Target, an HTH-like domain-containing protein from Bacteroidota: MYNNAPPKKLVVMIHLFGIQYSEEVRKAGLKEVVAAAGLSHHLQAELNKGVNLGEYVIVRDPWKSRS

Starting antibody Fv: VH: QVQLVESGGNVVQPGRSLRLSCTASGFTFSDYNIHWVRQAPDKGLEWVAIIFSKVDLPFYADSVKGRFTISRDNSKDTLYLQMNSLRAEDTAVYYCAKLKEEDDDSRFFDVWGQGTTVTVSS VL: DIQMTQSPSTLSASVGDRVTITCRASQSIDNYLAWYQQKPGKAPKLLIYKASTLFSGVPSRFSGSGSGTEFTLTISGLQPDDFATYYCQQSWSGYTFGQGTKVEIK

Folding the sequences together gives this model.
Amino acid sequence: MYNNAPPKKLVVMIHLFGIQYSEEVRKAGLKEVVAAAGLSHHLQAELNKGVNLGEYVIVRDPWKSRS
Amino acid sequence: QVQLVESGGNVVQPGRSLRLSCTASGFTFSDYNIHWVRQAPDKGLEWVAIIFSKVDLPFYADSVKGRFTISRDNSKDTLYLQMNSLRAEDTAVYYCAKLKEEDDDSRFFDVWGQGTTVTVSS
Amino acid sequence: DIQMTQSPSTLSASVGDRVTITCRASQSIDNYLAWYQQKPGKAPKLLIYKASTLFSGVPSRFSGSGSGTEFTLTISGLQPDDFATYYCQQSWSGYTFGQGTKVEIK
């Protein structure tokens, strides 16, 4: 599987998605969201990390942090 | 009887819009995710889009992202595909399809509609 | 994206023949593979899922095998109803289909 190691930016975006949409991912089902997003099956663990983090953190609004 | 019926296909010029509908019967529509899959004459089958039954969370193939919008109305047992900025390469038979329901992680389409034909030509 | 390549593209056979269609994935997809049959003007019909599991109502002359990157659909004792186009589909990473194999009467 020549694309087993996703780019750093891809994994960060998966984590941020899981944080921001943690309730939706739980309702829809982790496996089903991974499939629908076109992510390889092994990236399920990365999405689950984001979903779990969503209990503790929120994604900052990048537009609010700009002056 | 489990059934999906598509409608709204037509012949249109490039740049125009169409809205497709997929009406379900014989099962509890609100329990299932229904997908759009299309088949071009020379390109074969291509997955297009999903919206989850339990949450407003859509996903799209890269080829249609930004131009197509999937939606559903559970009160009418109907799935929609709004297709904007149509191109010649969108010419296809459009199917709605249901995944086989299983807790074994199966992702295979067991029920398909008859299809509705979209032709985009000058 | 995972590319699915079928061979042959077209196959001529007679009733009663044993027919084998091959599907190759560009990377391992474990057993996340389905086979579909399609007749002209009709929607695809599921035959085999999880590489080798026969879908309900499908005749036992159809069988599937393989895992990883190489998969086969076999029809033992081809019937007139089996002249159609056959597609494989992977669901390991998104959903992609093979280009199809048309089985024609010889």

The site was a largely helical surface with small hydrophobic residues (A28, V33, A35, A36, A37), charged residues (E24, K27, K31, E32), and the G38–S40 loop leading to H41. CDR-H2 covered much of the hydrophobic patch and reached target F17, CDR-H3 met K31 and A35, and the light chain lay mainly along the loop and H41.

All structures and effects on binding described here were predicted by computer, not measured at the bench. Residues are numbered sequentially along each chain, and the antibody's are marked heavy-chain or light-chain.

## Step 1: Heavy-chain 55 and 59

Heavy-chain V55->Y/F59->K ranked far lower than the starting design. The valine had rested against target E24 and K27, and the phenylalanine against V33, A36 and A37. The variant gave no reliable pose. Placing a charge on a hydrophobic patch was a plausible cost, although the bulkier tyrosine could also have contributed.

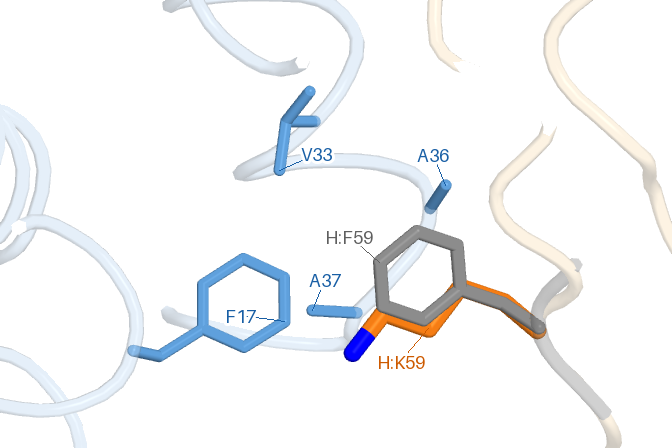
Heavy-chain F59->K overlaid on the earlier pose near target F17, V33, A36 and A37, with the old side chain gray, the new one orange and target residues blue. These views use one predicted model apiece and draw its polar contacts as dashes; the description keeps to bonds found in a majority of the models.

## Step 2: Heavy-chain 107 and light-chain 92

Heavy-chain R107->F with light-chain W92->Y outperformed the starting design in silico. The arginine had contacted only target A35, whereas phenylalanine also lay against K31 and E32. The tyrosine kept tryptophan's packing and backbone hydrogen bond with H41 and added contact with S40.

An aromatic ring can cover the aliphatic stems of charged residues, and removing a positive charge near K31 may have helped too. Neither substitution was tested alone, and the pair became the working design.

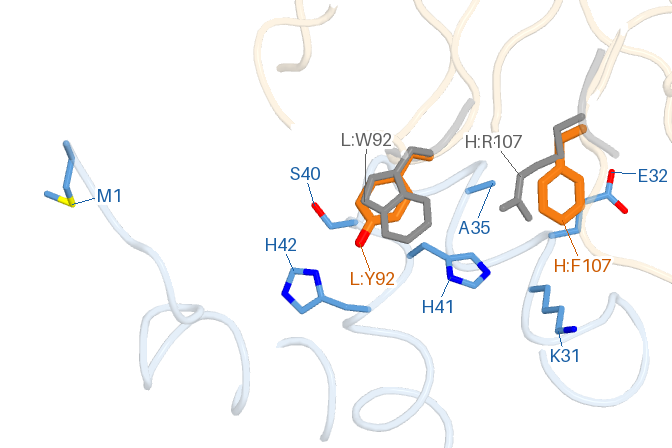
Light-chain W92->Y and heavy-chain R107->F with target K31, E32, A35, S40 and H41.

## Step 3: Heavy-chain 54 and 59

Heavy-chain K54->Y/F59->W underperformed the working design in silico by a wide margin. The lysine had only grazed target K27, but the phenylalanine had sat against F17, V33, A36 and A37. No dependable complex emerged. Tryptophan preserved aromatic character, so its size may have been the difficulty, if the new tyrosine was not.

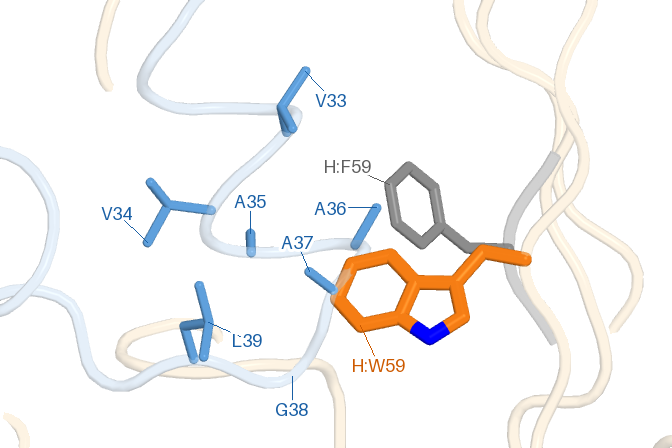
Heavy-chain F59->W overlaid on the earlier pose beside target V33 through L39.

## Step 4: Heavy-chain 105 and light-chain 32 and 95

Heavy-chain D105->M with light-chain Y32->R/Y95->H ranked much lower. Methionine extended the aspartate's contact with target K31 to V34 and H41, but gave up a charge complementary to the lysine. Arginine merely brushed H41, where tyrosine had packed and hydrogen-bonded, and histidine lost the contact with A35. Heavy-chain L99 also left E32. These losses apparently outweighed methionine's wider reach.

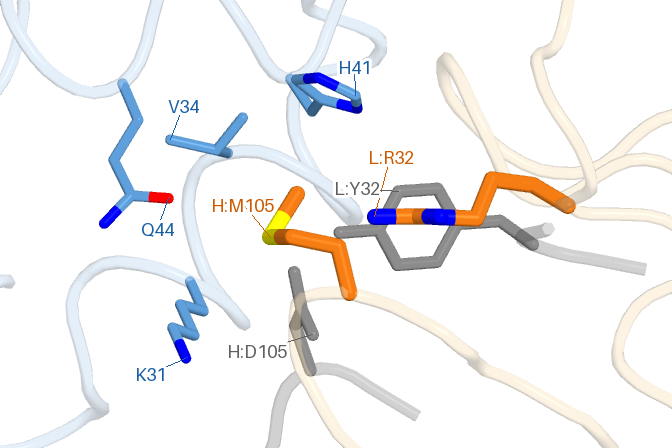
Heavy-chain D105->M and light-chain Y32->R with target K31, V34, H41 and Q44.

## Step 5: Heavy-chain 101 and 106 and light-chain 29

Heavy-chain E101->S/S106->N with light-chain I29->V ranked higher. None of these positions touched the target consistently before or after, so contacts did not explain the gain. An effect on loop shape or charge was possible. All three substitutions entered the working design.

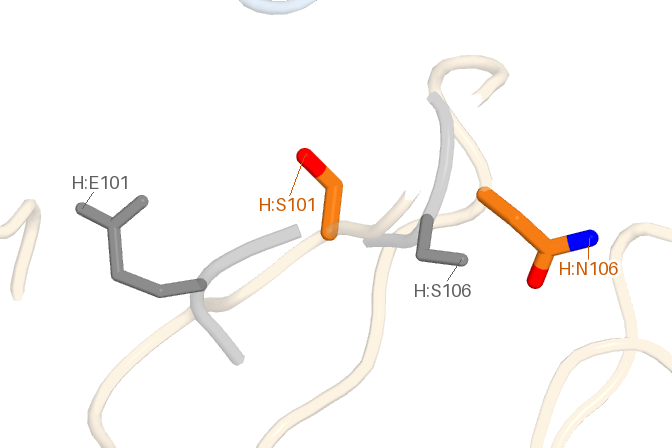
Heavy-chain E101->S/S106->N, with the old binder overlaid on the new pose and no target residue near enough to draw.

## Step 6: Heavy-chain 52 and light-chain 32 and 94

Heavy-chain F52->W with light-chain Y32->N/G94->N fell far below the working design in rank. Tryptophan covered the same target residues as phenylalanine: A28, E32, V33 and A36. Light-chain N94 formed a backbone hydrogen bond with A35, which glycine had only skimmed, and heavy-chain D104 reached K31.

However, light-chain N32 lost the tyrosine's hold on H41, and light-chain Y92 lost its backbone bond to that histidine. The new contacts may not have compensated for this loosening.

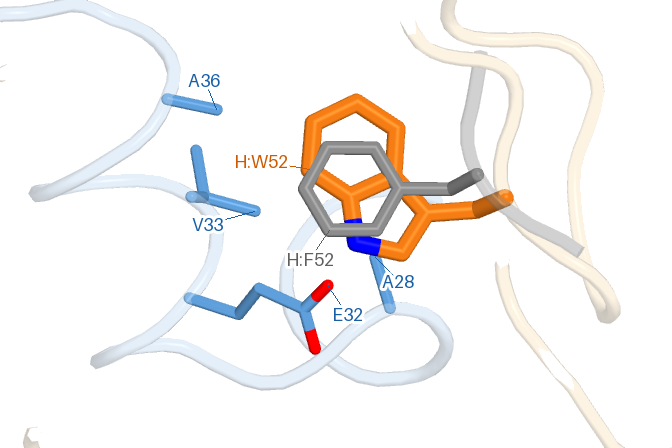
Heavy-chain F52->W against target A28, E32, V33 and A36.

## Step 7: Heavy-chain 50 and 105 and light-chain 92

Heavy-chain I50->Y/D105->S with light-chain Y92->F underperformed badly in silico. The isoleucine had lightly touched target A36, the aspartate had contacted K31 and hydrogen-bonded to H41, and the tyrosine had lain along S40 and H41. The variant could not be placed with confidence. Crowding near A36 or the loss of polar groups around H41 could have been responsible.

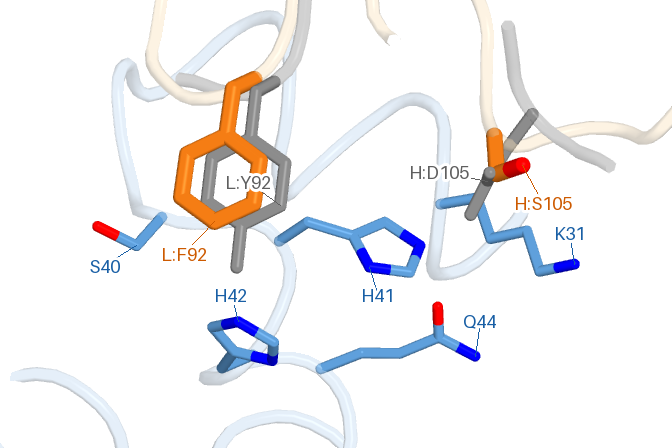
Light-chain Y92->F and heavy-chain D105->S near target K31, S40, H41, H42 and Q44.

## Step 8: Heavy-chain 59 and light-chain 32 and 92

Heavy-chain F59->W with light-chain Y32->N/Y92->K ranked far lower. The substitutions enlarged the ring on the hydrophobic patch and removed both tyrosines that had packed against target H41. With both ends of the interface altered, the pose was uncertain and the cause could not be assigned.

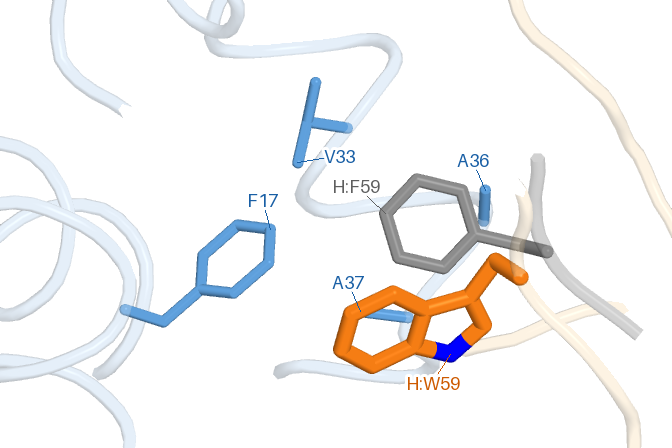
Heavy-chain F59->W beside target F17, V33, A36 and A37.

## Step 9: Heavy-chain 57 and light-chain 92 and 95

Heavy-chain L57->D with light-chain Y92->F/Y95->N also ranked far lower. Leucine had loosely bordered target F17, E24 and V33, while the tyrosines had covered S40, H41 and A35. No trustworthy pose was obtained. Aspartate would be poorly suited to hydrophobic neighbors and a nearby glutamate, and asparagine offered less surface for covering A35.

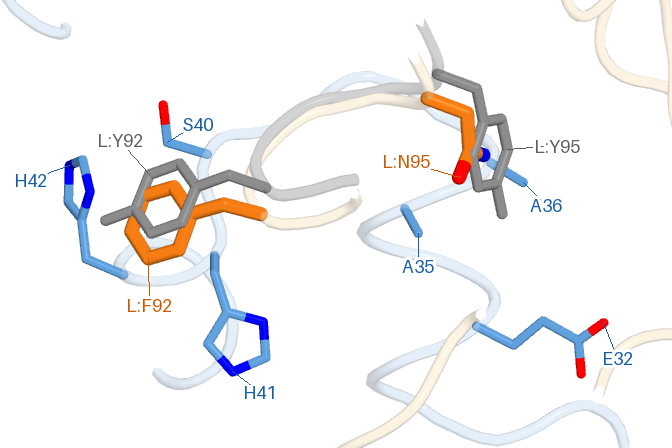
Light-chain Y92->F/Y95->N near target E32, A35, A36, S40 and H41.

## Step 10: Heavy-chain 102 and 109

Heavy-chain E102->Y/F109->M underperformed the working design in silico. Neither position made a persistent target contact in either form, but the interface shifted elsewhere. Heavy-chain L99 left E32, and light-chain Y32 lost its hydrogen bond to H41. Light-chain Y92 exchanged its backbone-to-backbone bond with H41 for another hydrogen bond to the same residue.

Heavy-chain K54 gained contact with K27, and light-chain S93 bonded to the L39 backbone. These mixed changes gave no clear reason for the decline.

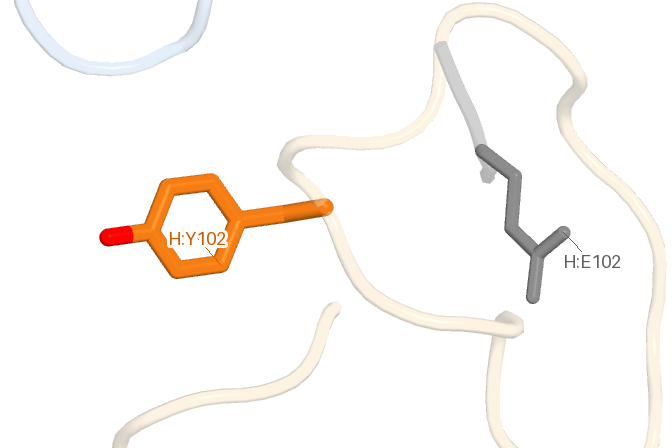
Heavy-chain E102->Y, with the old binder overlaid on the new pose and no target residue within drawing range.

## Step 11: Heavy-chain 57 and 107

The rank dropped sharply with heavy-chain L57->S/F107->L. Serine lost leucine's light contacts with target F17, E24 and V33. At position 107, leucine retained K31 and E32 but no longer reached A35. Heavy-chain F59 also lost V33, although heavy-chain K54 gained K27. Both replacements were smaller, suggesting that too little hydrophobic surface remained covered.

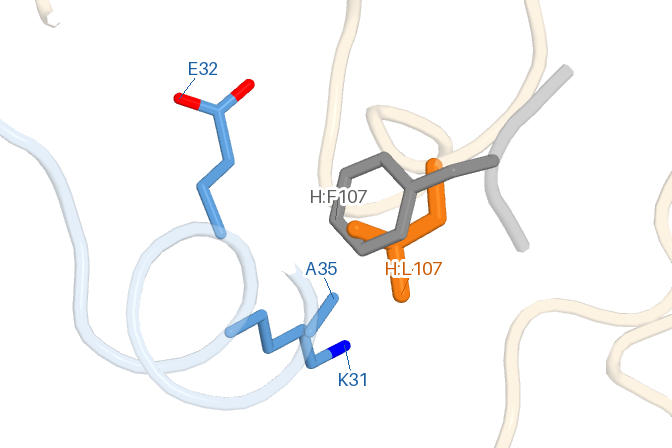
Heavy-chain F107->L with target K31, E32 and A35.

## Step 12: Heavy-chain 55, 57 and 59 and light-chain 93

Heavy-chain V55->F/L57->N/F59->L with light-chain S93->R underperformed heavily in silico. The heavy-chain substitutions reshaped much of the surface facing target F17, E24, A28 and the V33–A37 patch. Arginine replaced a small serine that had touched S40 and hydrogen-bonded to the G38 backbone. No convincing pose resulted, and a poorer fit at either site could have explained it.

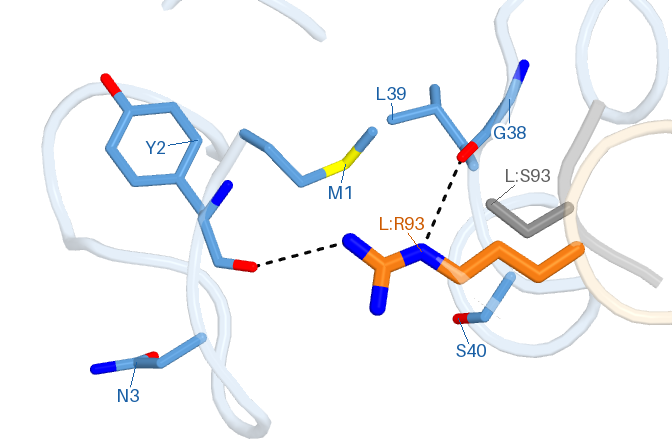
Light-chain S93->R near target G38, L39, S40 and M1 through N3.

## Step 13: Heavy-chain 99 and light-chain 32

Heavy-chain L99->N with light-chain Y32->Q ranked about level with the working design. Asparagine replaced leucine's packing on target E32 with a hydrogen bond, a natural pairing of amide and carboxylate. Glutamine lost the tyrosine's contacts with H41. Light-chain Y92 switched its mode of hydrogen bonding to H41, and light-chain S93 gained a bond to the L39 backbone.

Gains and losses may have canceled, and light-chain Y32 was evidently dispensable in this setting. Neither substitution was kept.

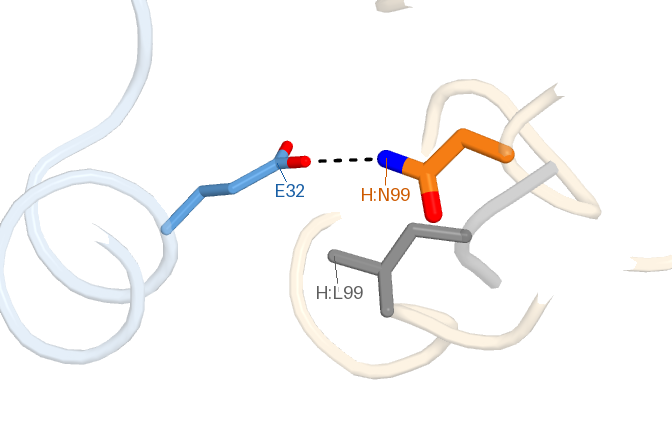
Heavy-chain L99->N beside target E32.

## Step 14: Heavy-chain 52 and light-chain 27, 92 and 94

Heavy-chain F52->M with light-chain Q27->Y/Y92->W/G94->Y ranked much lower. Methionine removed the ring lying on target A28, E32, V33 and A36, and tyrosine added bulk where glycine had skirted A35, G38 and L39. The glutamine had made no stable contact, and tryptophan at 92 had been accommodated in the starting design. The pose was unreliable, with positions 52 and 94 the likelier causes.

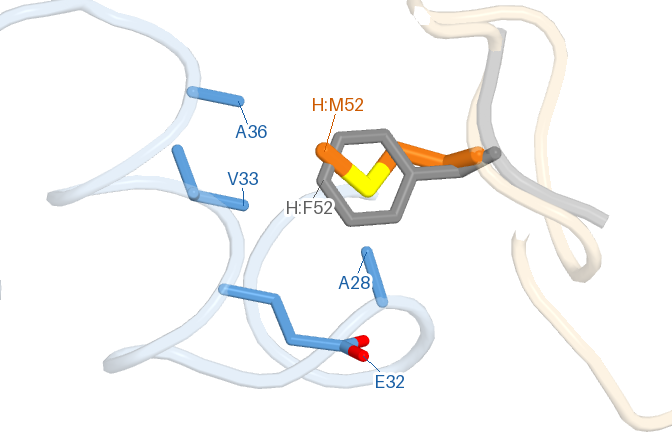
Heavy-chain F52->M near target A28, E32, V33 and A36.

## Step 15: Heavy-chain 58, 99 and 109 and light-chain 31

Heavy-chain P58->E/L99->Q/F109->M with light-chain N31->S outperformed the working design in silico. Glutamine hydrogen-bonded to target E32, where leucine had only packed, while the other substituted positions stayed out of steady contact. Heavy-chain L57 settled against Y21 and E24, and light-chain S93 bonded to the L39 backbone. Heavy-chain F52 and F59 lost V33, and light-chain Y32 lost its bond to H41.

The amide at 99 was a plausible contributor, as in step 13, but was never isolated. F109->M had also appeared in the lower-ranking step 10, leaving its own effect unclear. All four substitutions were kept.

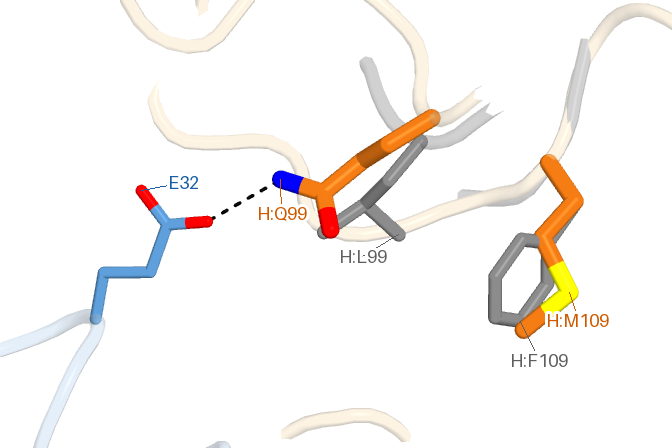
Heavy-chain L99->Q/F109->M near target E32, with the old binder overlaid on the new pose.

## What the target favored

The best design combined steps 2, 5 and 15, ranked far higher than the start, and had a confidently predicted interface.

Its sequence: VH: QVQLVESGGNVVQPGRSLRLSCTASGFTFSDYNIHWVRQAPDKGLEWVAIIFSKVDLEFYADSVKGRFTISRDNSKDTLYLQMNSLRAEDTAVYYCAKQKSEDDDNFFMDVWGQGTTVTVSS VL: DIQMTQSPSTLSASVGDRVTITCRASQSVDSYLAWYQQKPGKAPKLLIYKASTLFSGVPSRFSGSGSGTEFTLTISGLQPDDFATYYCQQSYSGYTFGQGTKVEIK

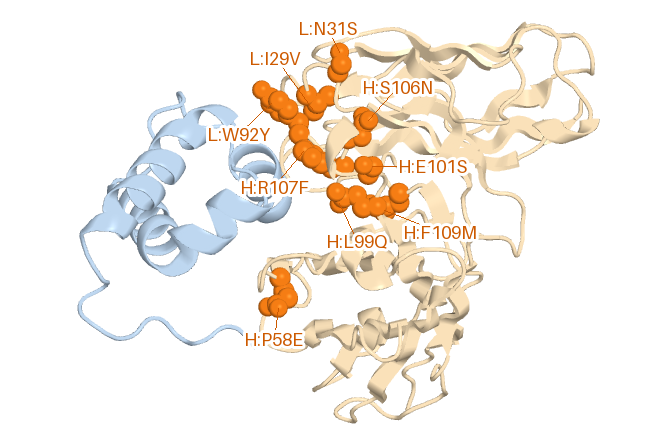
The final complex, with the target pale blue, the binder pale orange and side chains that differ from the start as orange spheres.

The predictions favored hydrophobic coverage of the helical face. Heavy-chain F52 covered target A28, E32 and A36, and F59 covered F17, A36 and A37. Heavy-chain V55 and L57 extended this surface toward Y21, E24 and K27, while heavy-chain F107 lay on E32 and A35 and light-chain Y95 on A36.

The charged residues were best served by complementary partners: the amides of heavy-chain N33 and Q99 hydrogen-bonded to target E32, and heavy-chain D105 formed a salt bridge with K31. Heavy-chain E102 remained close to the like-charged E32, although the variant that replaced it ranked lower. On the light chain, the favored arrangement was aromatic Y92 against H41, small polar S93 bonding to the G38 and L39 backbone, and G94 bonding through its backbone to A35.

Since substitutions always came in groups, the warnings apply to patterns more than to single residues. The predictions disfavored replacing the heavy-chain phenylalanines at 52, 59 and 107, making heavy-chain 57 polar, enlarging heavy-chain 55, or removing the charge at heavy-chain 105. They likewise disfavored added bulk at light-chain 93 or 94 and the loss of tyrosine at light-chain 92 or 95.